# Designing a minibinder against a Clostridium DUF4352 protein

The starting design is a helical minibinder of 94 residues, set against a DUF4352 domain-containing protein from Clostridium. Every structure and binding outcome described here comes from prediction, not from experiment.

Target sequence: MDNKINEKTEEDKGPLSIGETAYINDENGVKSMAITIDNVKLTDERNQFSEKEAEKVVVIEYTYENIADEENLYVFDSNFKVYDASGNVLETYPAGAEKYPQAISKGKKCTANMSFALNNESNNLELEFYDNMFNGKASEVFNISAE

Starting binder sequence: GSEYLEFYRENGPLDMQAYLEKEMSKRKISEKGREAIVRRFEKAGAPRLVREARAAFEGDPPQEVVRLVARKAISQHALVSAEEYAAFAEELLA

Folding the sequences together gives this model.
Amino acid sequence: MDNKINEKTEEDKGPLSIGETAYINDENGVKSMAITIDNVKLTDERNQFSEKEAEKVVVIEYTYENIADEENLYVFDSNFKVYDASGNVLETYPAGAEKYPQAISKGKKCTANMSFALNNESNNLELEFYDNMFNGKASEVFNISAE
Amino acid sequence: GSEYLEFYRENGPLDMQAYLEKEMSKRKISEKGREAIVRRFEKAGAPRLVREARAAFEGDPPQEVVRLVARKAISQHALVSAEEYAAFAEELLA
Repeated sequence: MDNKINEKTEEDKGPLSIGETAYINDENGVKSMAITIDNVKLTDERNQFSEKEAEKVVVIEYTYENIADEENLYVFDSNFKVYDASGNVLETYPAGAEKYPQAISKGKKCTANMSFALNNESNNLELEFYDNMFNGKASEVFNISAE
Repeated sequence: GSEYLEFYRENGPLDMQAYLEKEMSKRKISEKGREAIVRRFEKAGAPRLVREARAAFEGDPPQEVVRLVARKAISQHALVSAEEYAAFAEELLA
């Protein structure tokens, strides 16, 4: 097969791992933002005011960069859907986060934490990123595991 | 003082967030609460969130939709002072 057909592009990449950067294009095909999952850790921290069931709490650290968005970029936990090894969606859990997302201008980066309740023996997770709440298709997929 | 300010200072931001999530599930978020959410996003410099919130709040929005938007505003506690967050909490639950 020739190089152009077999050459991977950012759009053809399979699921990404921890440390690999997803580049997301705007509607004009211009790279507008970048997302990296930096690490995934378990915490014993629990929240006395939460009624959510959490056998484990995973804390996911992510970094996002505003490459080209003139209207500032803000990436929350709600931009992600996180699934356990059985395909069940995880709920967010209010514990373990020490870094919070912010609106960032073009050319800037933000590192933040988000935390989820994990009720599965496996620490393997599938993470879907959505750049638009109304999009029915994930912009990127990550396969990650809590350490 | 505010009971929300005292709570925040005694328990911290993540506990306050969890408390507000639980309380708003028990209550209808009023028009005052919805405007407080929009102002929170305006202060955060997030015009896309302002437009999304205003669109979601048009007409007579289902409370489930309002609560989804509210949770984003609640998570901004680290970007504001304890006093500002407590004032927001009071308006949200009014």

The binder lies across a surface made mostly of loops. Its helices 1 and 2 gather around target F49, with salt bridges to target E51 and K52 nearby. Helices 4 and 5 meet target Y74 and F76 and pair arginines with target D69, E71 and D77. The loop after helix 5 reaches target Y100 and Q102.

Each trial mutates the incumbent, the best design so far, and is judged against it. Mutations are always in the binder.

## Around target F49

In trial 1, the D15->L variant is set against the incumbent, and its predicted binding is far inferior. Binder D15, in helix 2, hydrogen bonds to target N47 and Q48 while resting against F49. Leucine is similar in size but cannot form those side-chain bonds, and the variant has no reliably modelled position on the target. The polar contacts probably help to locate this helix.

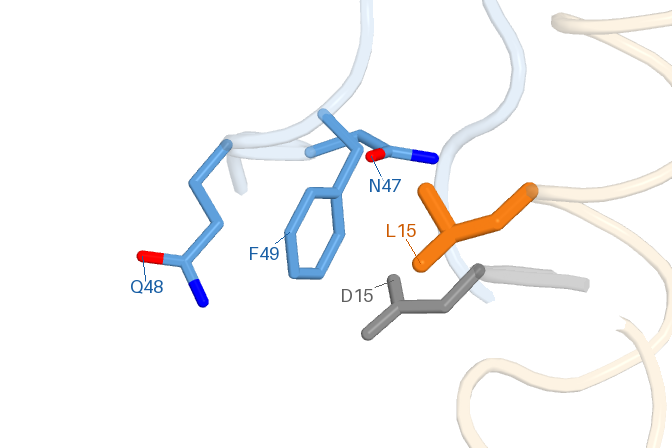
D15->L beside target N47, Q48 and F49, with the old side chain in gray, the new one in orange and target residues in blue. Here and below, any dashes link polar atoms that lie close in one sampled model; the discussion ignores those that don't recur across predictions.

In trial 2, F7->Y lowers predicted binding. Binder F7, in helix 1, lies against target F49, whereas tyrosine only grazes it. The added hydroxyl needs both room and a polar partner, so it may pull the ring away from a contact that suits plain phenylalanine.

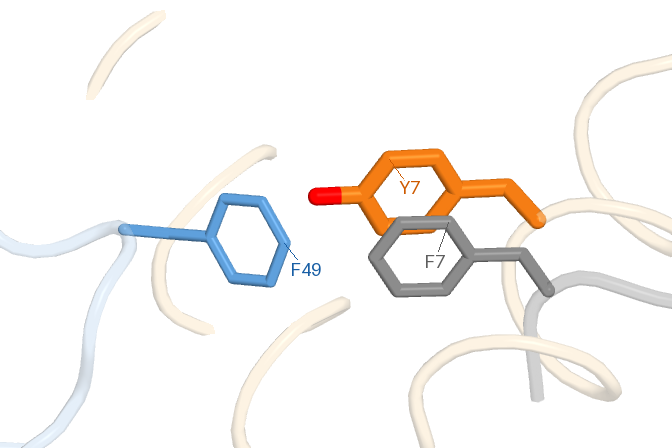
F7->Y beside target F49.

## Helix 4 and the surrounding contacts

In trial 3, predicted affinity after A56->I stands above that of the incumbent. Binder A56, in helix 4, has no lasting contact with the target, but the larger isoleucine reaches target F134, plausibly burying more nonpolar surface. Binder R48 also gains a salt bridge to target E71, and binder K72 gains a hydrogen bond to target S78 and contact with M133. A56->I is carried forward.

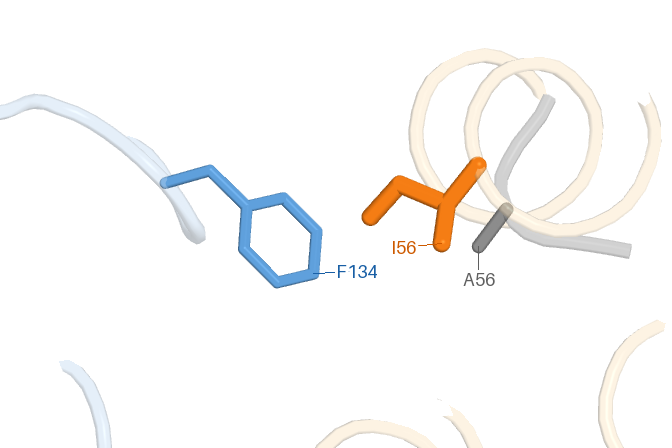
A56->I beside target F134.

In trial 4, what P47->N + R71->S does to predicted binding is reduce it sharply. In the incumbent, P47 of helix 4 rests on target E71, while R71 of helix 5 forms a salt bridge with target D77 and a hydrogen bond with T92. The variant cannot be placed with confidence. Serine lacks arginine's charge and reach, which is a plausible cause, but the loss of proline may matter too.

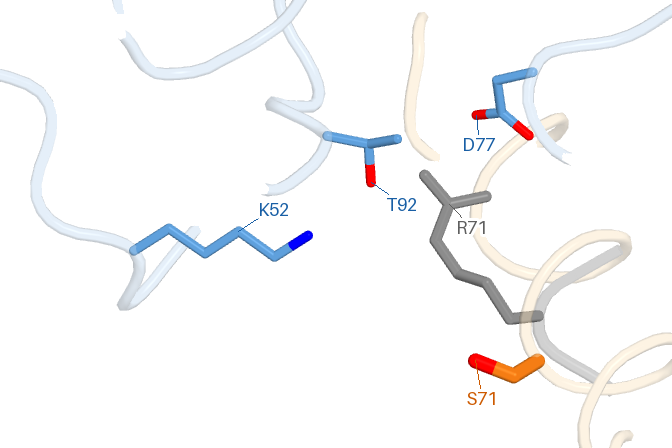
R71->S with target K52, D77 and T92.

In trial 5, the L14->E variant is compared with the incumbent, and its modelled binding proves inferior. Binder L14, in helix 2, nestles against target P94 and A95, and its backbone hydrogen bonds to target N47. Glutamate gives these up for contact with target G96 and a hydrogen bond to Y100. The new bond apparently does not repay the cost of putting a charge on a nonpolar patch.

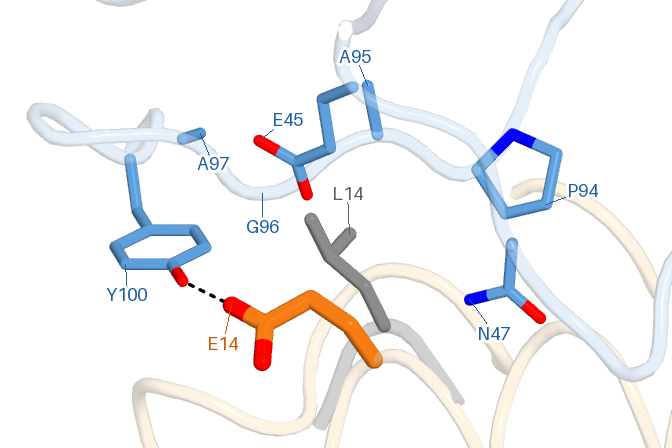
L14->E among target N47, P94, A95, G96 and Y100.

In trial 6, F7->M + L49->F lowers predicted binding greatly. Methionine at binder position 7 loses the contact with target F49. In helix 4, phenylalanine at binder position 49 keeps leucine's contact with target F76 and adds M133, while binder N11 gains a hydrogen bond to target Q48. Trial 2 makes the lost ring at position 7 a reasonable suspect, but neither mutation is tested alone.

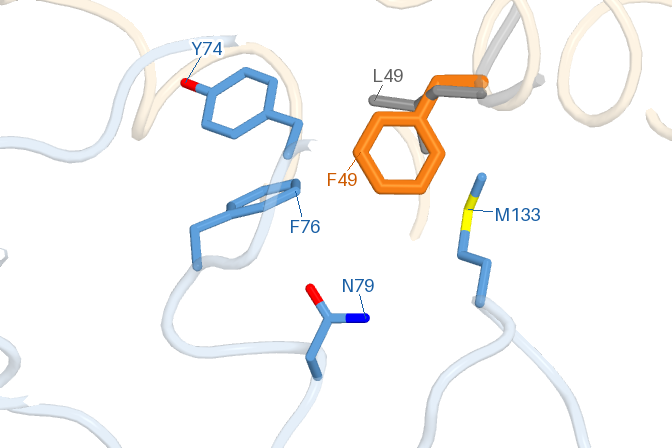
L49->F near target Y74, F76 and M133.

In trial 7, computed affinity after L49->A stands below that of the incumbent. Alanine is too short to keep hold of target F76. Hydrogen bonds from the binder's G45 backbone to target N72 and from its K72 to target S78 disappear, as does the salt bridge from its R48 to target E71. Although binder V69 and L79 pick up contacts, the leucine seems to help seat this whole region.

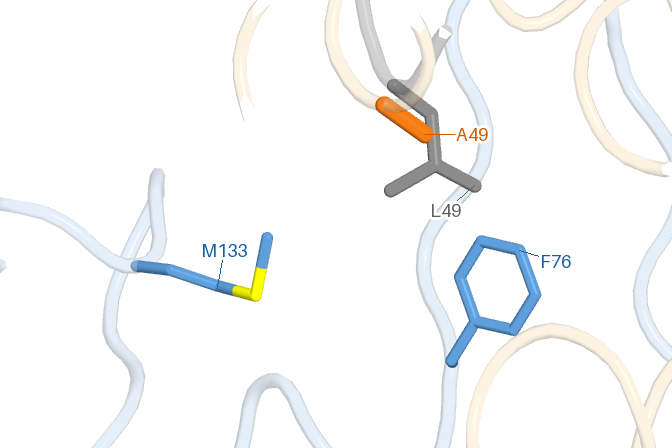
L49->A near target F76 and M133.

## Helix 5 and the loop that follows

In trial 8, the predicted effect of V69->L + A78->D on binding is to improve it. Neither original residue holds a consistent contact in the incumbent. Leucine in helix 5 now brushes target M133, and aspartate in the loop lies against target Y100 and Q102, hydrogen bonding to the latter. Binder Q76 gains a hydrogen bond to target Y74, while binder K72 sits less closely against S78. The credit cannot be divided between the mutations, and both are carried forward.

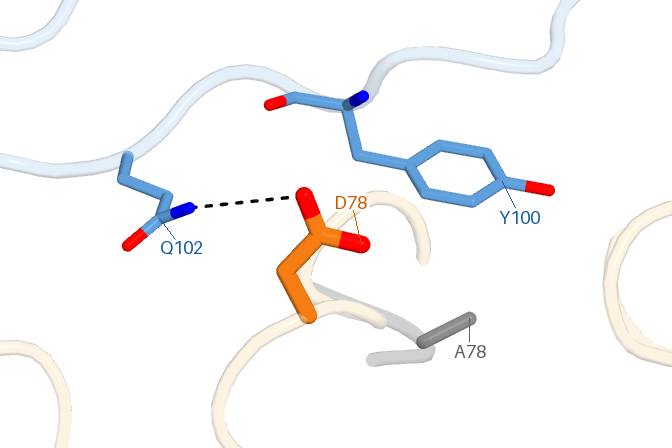
A78->D beside target Y100 and Q102, with the old binder laid onto the new pose.

In trial 9, the L14->E + Q76->H variant is set against the incumbent, and its predicted binding is far inferior. Glutamate 14 keeps contact with target A95 and bonds to the A97 backbone, but it leaves P94 and approaches target E45, a like charge. Histidine 76 touches target Y74 and F76 without glutamine's hydrogen bond to Y74. Charge repulsion may contribute, though either mutation could be costly.

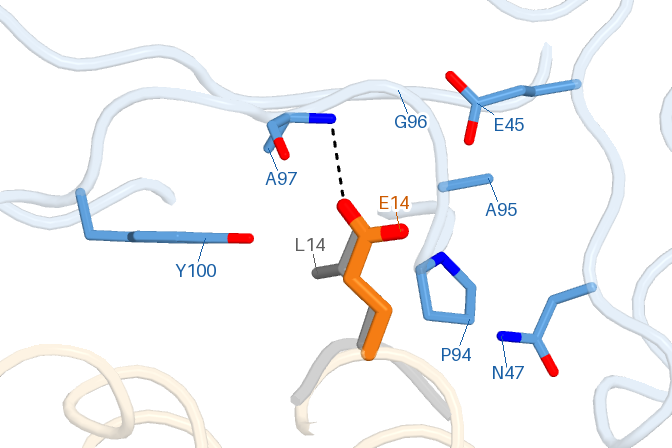
L14->E near target E45, P94, A95 and A97.

In trial 10, A46->S + Q76->H lowers modelled binding steeply. Binder position 46, in the loop before helix 4, only skims target Y74 as either alanine or serine. Histidine again trades the hydrogen bond to Y74 for contact with F76. Binder L14 also loses touch with target A97, and binder D78 its close fit against Q102. Suspicion falls on the histidine shared with trial 9.

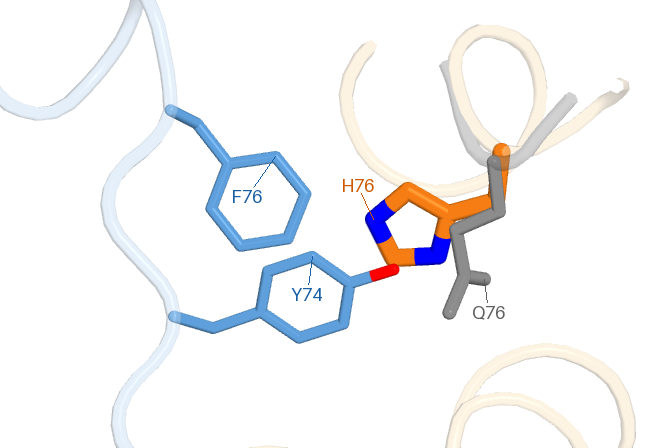
Q76->H beside target Y74 and F76.

In trial 11, predicted affinity after Q76->H alone stands far below that of the incumbent. This time histidine finds no stable partner on the target. Binder L14 loses its contacts with target N47 and A97, and binder D78 again fits less closely against Q102, suggesting a broader shift. Histidine is therefore enough for a large loss, so the two preceding trials say little about the mutations that accompany it.

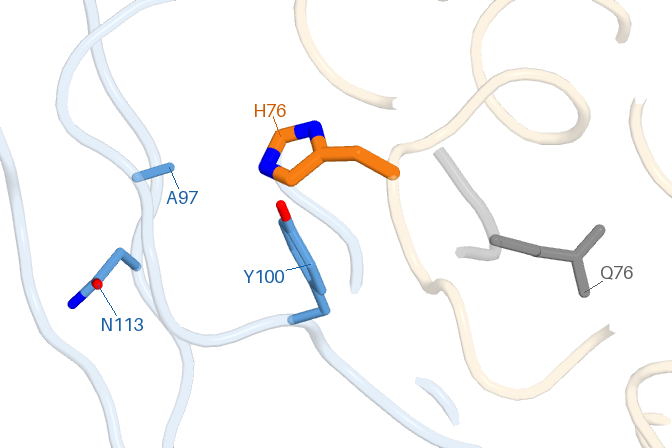
Q76->H with target A97, Y100 and N113, the old binder laid onto the new pose.

In trial 12, what L79->G is expected to do to binding is improve it. Binder L79 makes only glancing contact with target Q102, and glycine makes no lasting contact at all. The hydrogen bond from binder Q76 to target Y74 also goes, so the contacts do not explain the gain. Perhaps glycine lets the loop adopt a less strained shape. L79->G is carried forward.

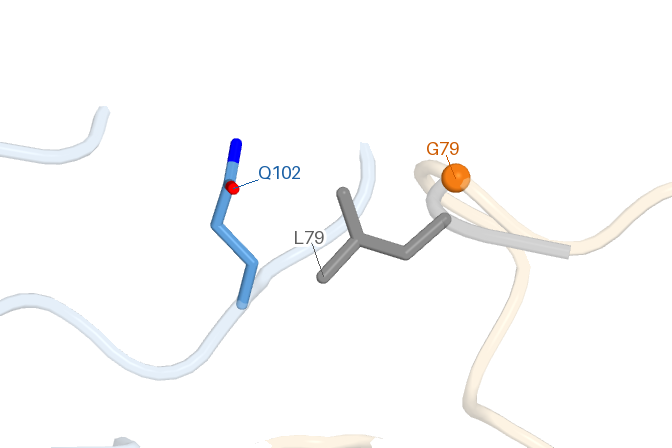
L79->G near target Q102.

In trial 13, the D78->G variant is compared with the incumbent, and its predicted binding is indistinguishable. The aspartate's hydrogen bond to target Q102 gives way to light contact with Y100, P101 and Q102, and binder Q76 reaches target F76. With glycine at position 79, the aspartate appears dispensable, which cautions against crediting it for trial 8. The incumbent stays, with D78.

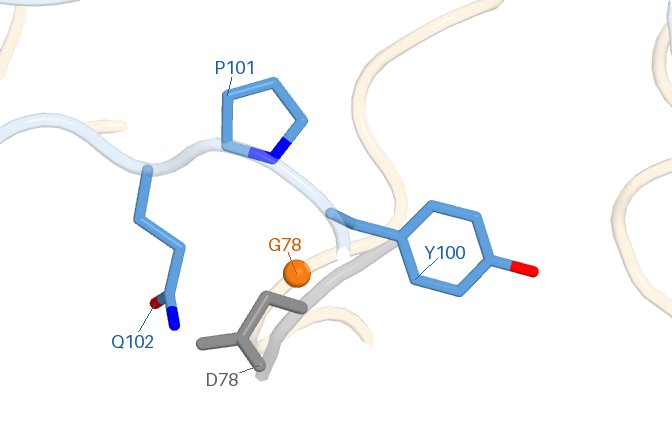
D78->G beside target Y100, P101 and Q102.

## Around target Y74, F76 and P94

In trial 14, Q76->I keeps predicted binding steady. Glutamine in the binder loop now simply leans on target Y74, and isoleucine covers both Y74 and F76. A polar side chain is evidently not required here, yet the extra nonpolar contact brings no clear benefit. The incumbent keeps Q76.

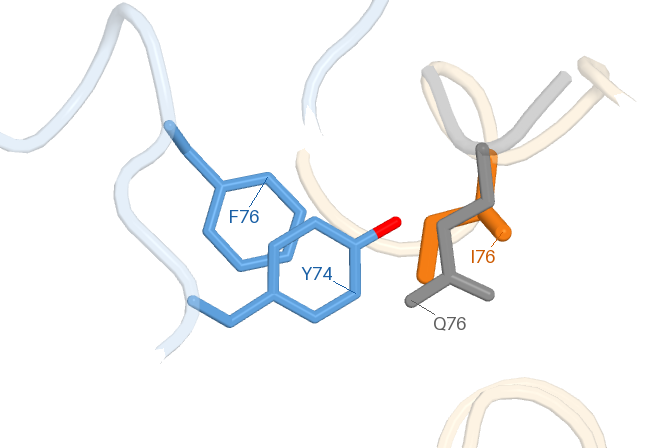
Q76->I beside target Y74 and F76.

In trial 15, computed affinity after L49->N stands far below that of the incumbent. Binder L49 rests on target F76, and with asparagine the complex has no dependable arrangement. Asparagine is close to leucine in size, but its amide is costly to bury without hydrogen bond partners. Together with the alanine result, this suggests that the position needs both bulk and nonpolar character.

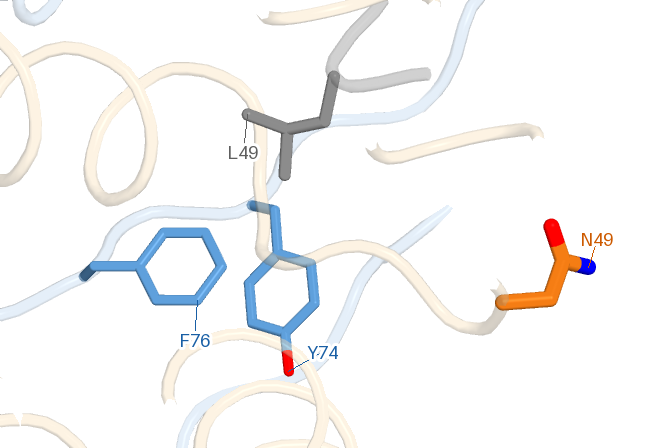
L49->N near target Y74 and F76, with the variant laid onto the earlier design's pose.

In trial 16, the modelled effect of Q76->L on binding is to reduce it severely. Leucine adds target F76 to glutamine's contact with Y74, just as isoleucine does, and binder P13 gains contact with target Y100. These contacts do not account for the gap between the two isomers. Side-chain shape or backbone preference may matter, since polarity cannot separate glutamine and isoleucine from histidine and leucine.

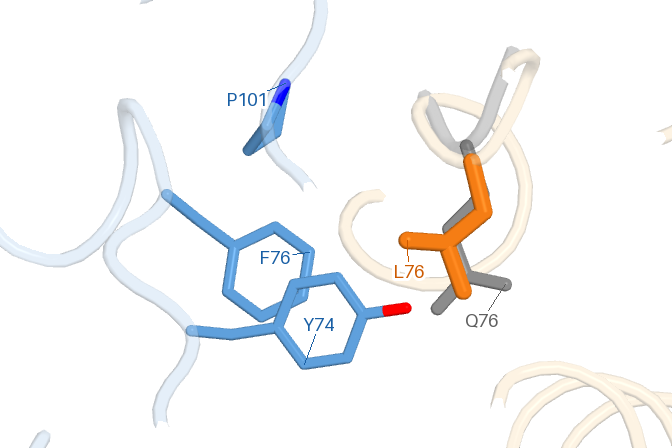
Q76->L near target Y74, F76 and P101.

In trial 17, the A18->T variant is set against the incumbent, and its predicted binding is inferior. Binder A18, in helix 2, fits against target F49 and P94. Threonine touches these plus N47 and S50, but the backbone hydrogen bond from binder L14 to target N47 is lost, along with the salt bridge from binder E21 to target K52. The larger, branched side chain probably nudges the helix out of place.

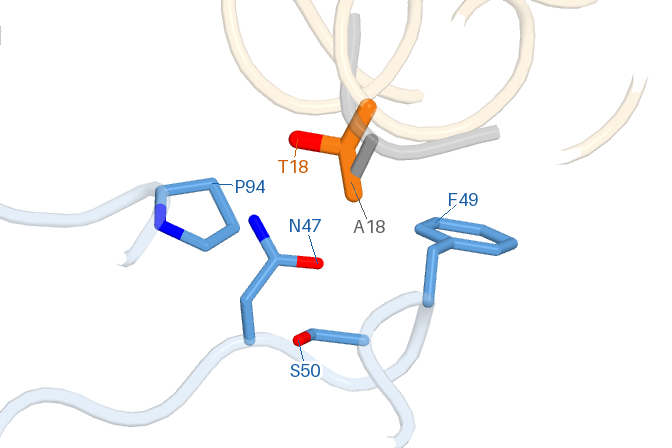
A18->T among target N47, F49, S50 and P94.

## What the target asks of a binder

The best design overall is the one from trial 12, carrying A56->I + V69->L + A78->D + L79->G. Its interface is modelled with confidence, and its predicted binding is far better than that of the starting design.

Final binder sequence: GSEYLEFYRENGPLDMQAYLEKEMSKRKISEKGREAIVRRFEKAGAPRLVREARAIFEGDPPQEVVRLLARKAISQHDGVSAEEYAAFAEELLA

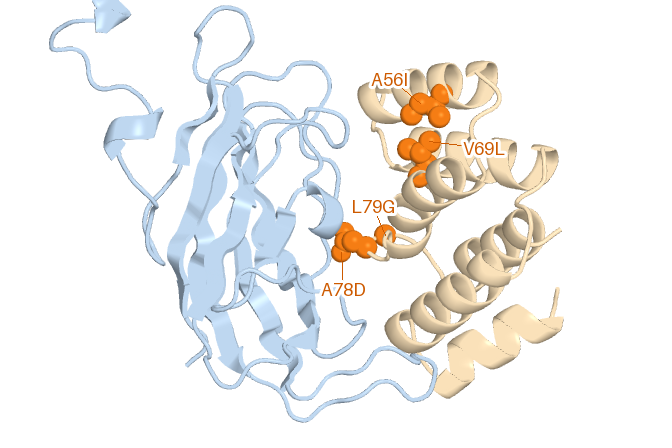
The final complex, with the target in pale blue, the binder in pale orange and side chains that differ from the start as orange spheres.

The predictions favor well-fitted nonpolar side chains on the target's hydrophobic patches: binder F7 against F49, L14 against P94, A95 and A97, L49 against F76, and I56 against F134. They also favor a small residue at binder position 18, where helix 2 runs close to the target.

Among the polar contacts, binder D15 at target N47 has the clearest support. Binder R71 at target D77 and T92 looks worth keeping, though it is only changed together with P47. The salt bridges from binder R48, R51, E21 and K22 are present in the final model but are not tested directly.

In the binder loop, the predictions favor glycine at 79 and accept aspartate or glycine at 78 and glutamine or isoleucine at 76. L69 is supported only as part of a pair with D78. They argue against tyrosine at 7, glutamate at 14, leucine at 15, threonine at 18, a small or polar residue at 49, and histidine or leucine at 76. On this target, an added contact is a poor guide to predicted binding unless the rest of the interface stays well seated.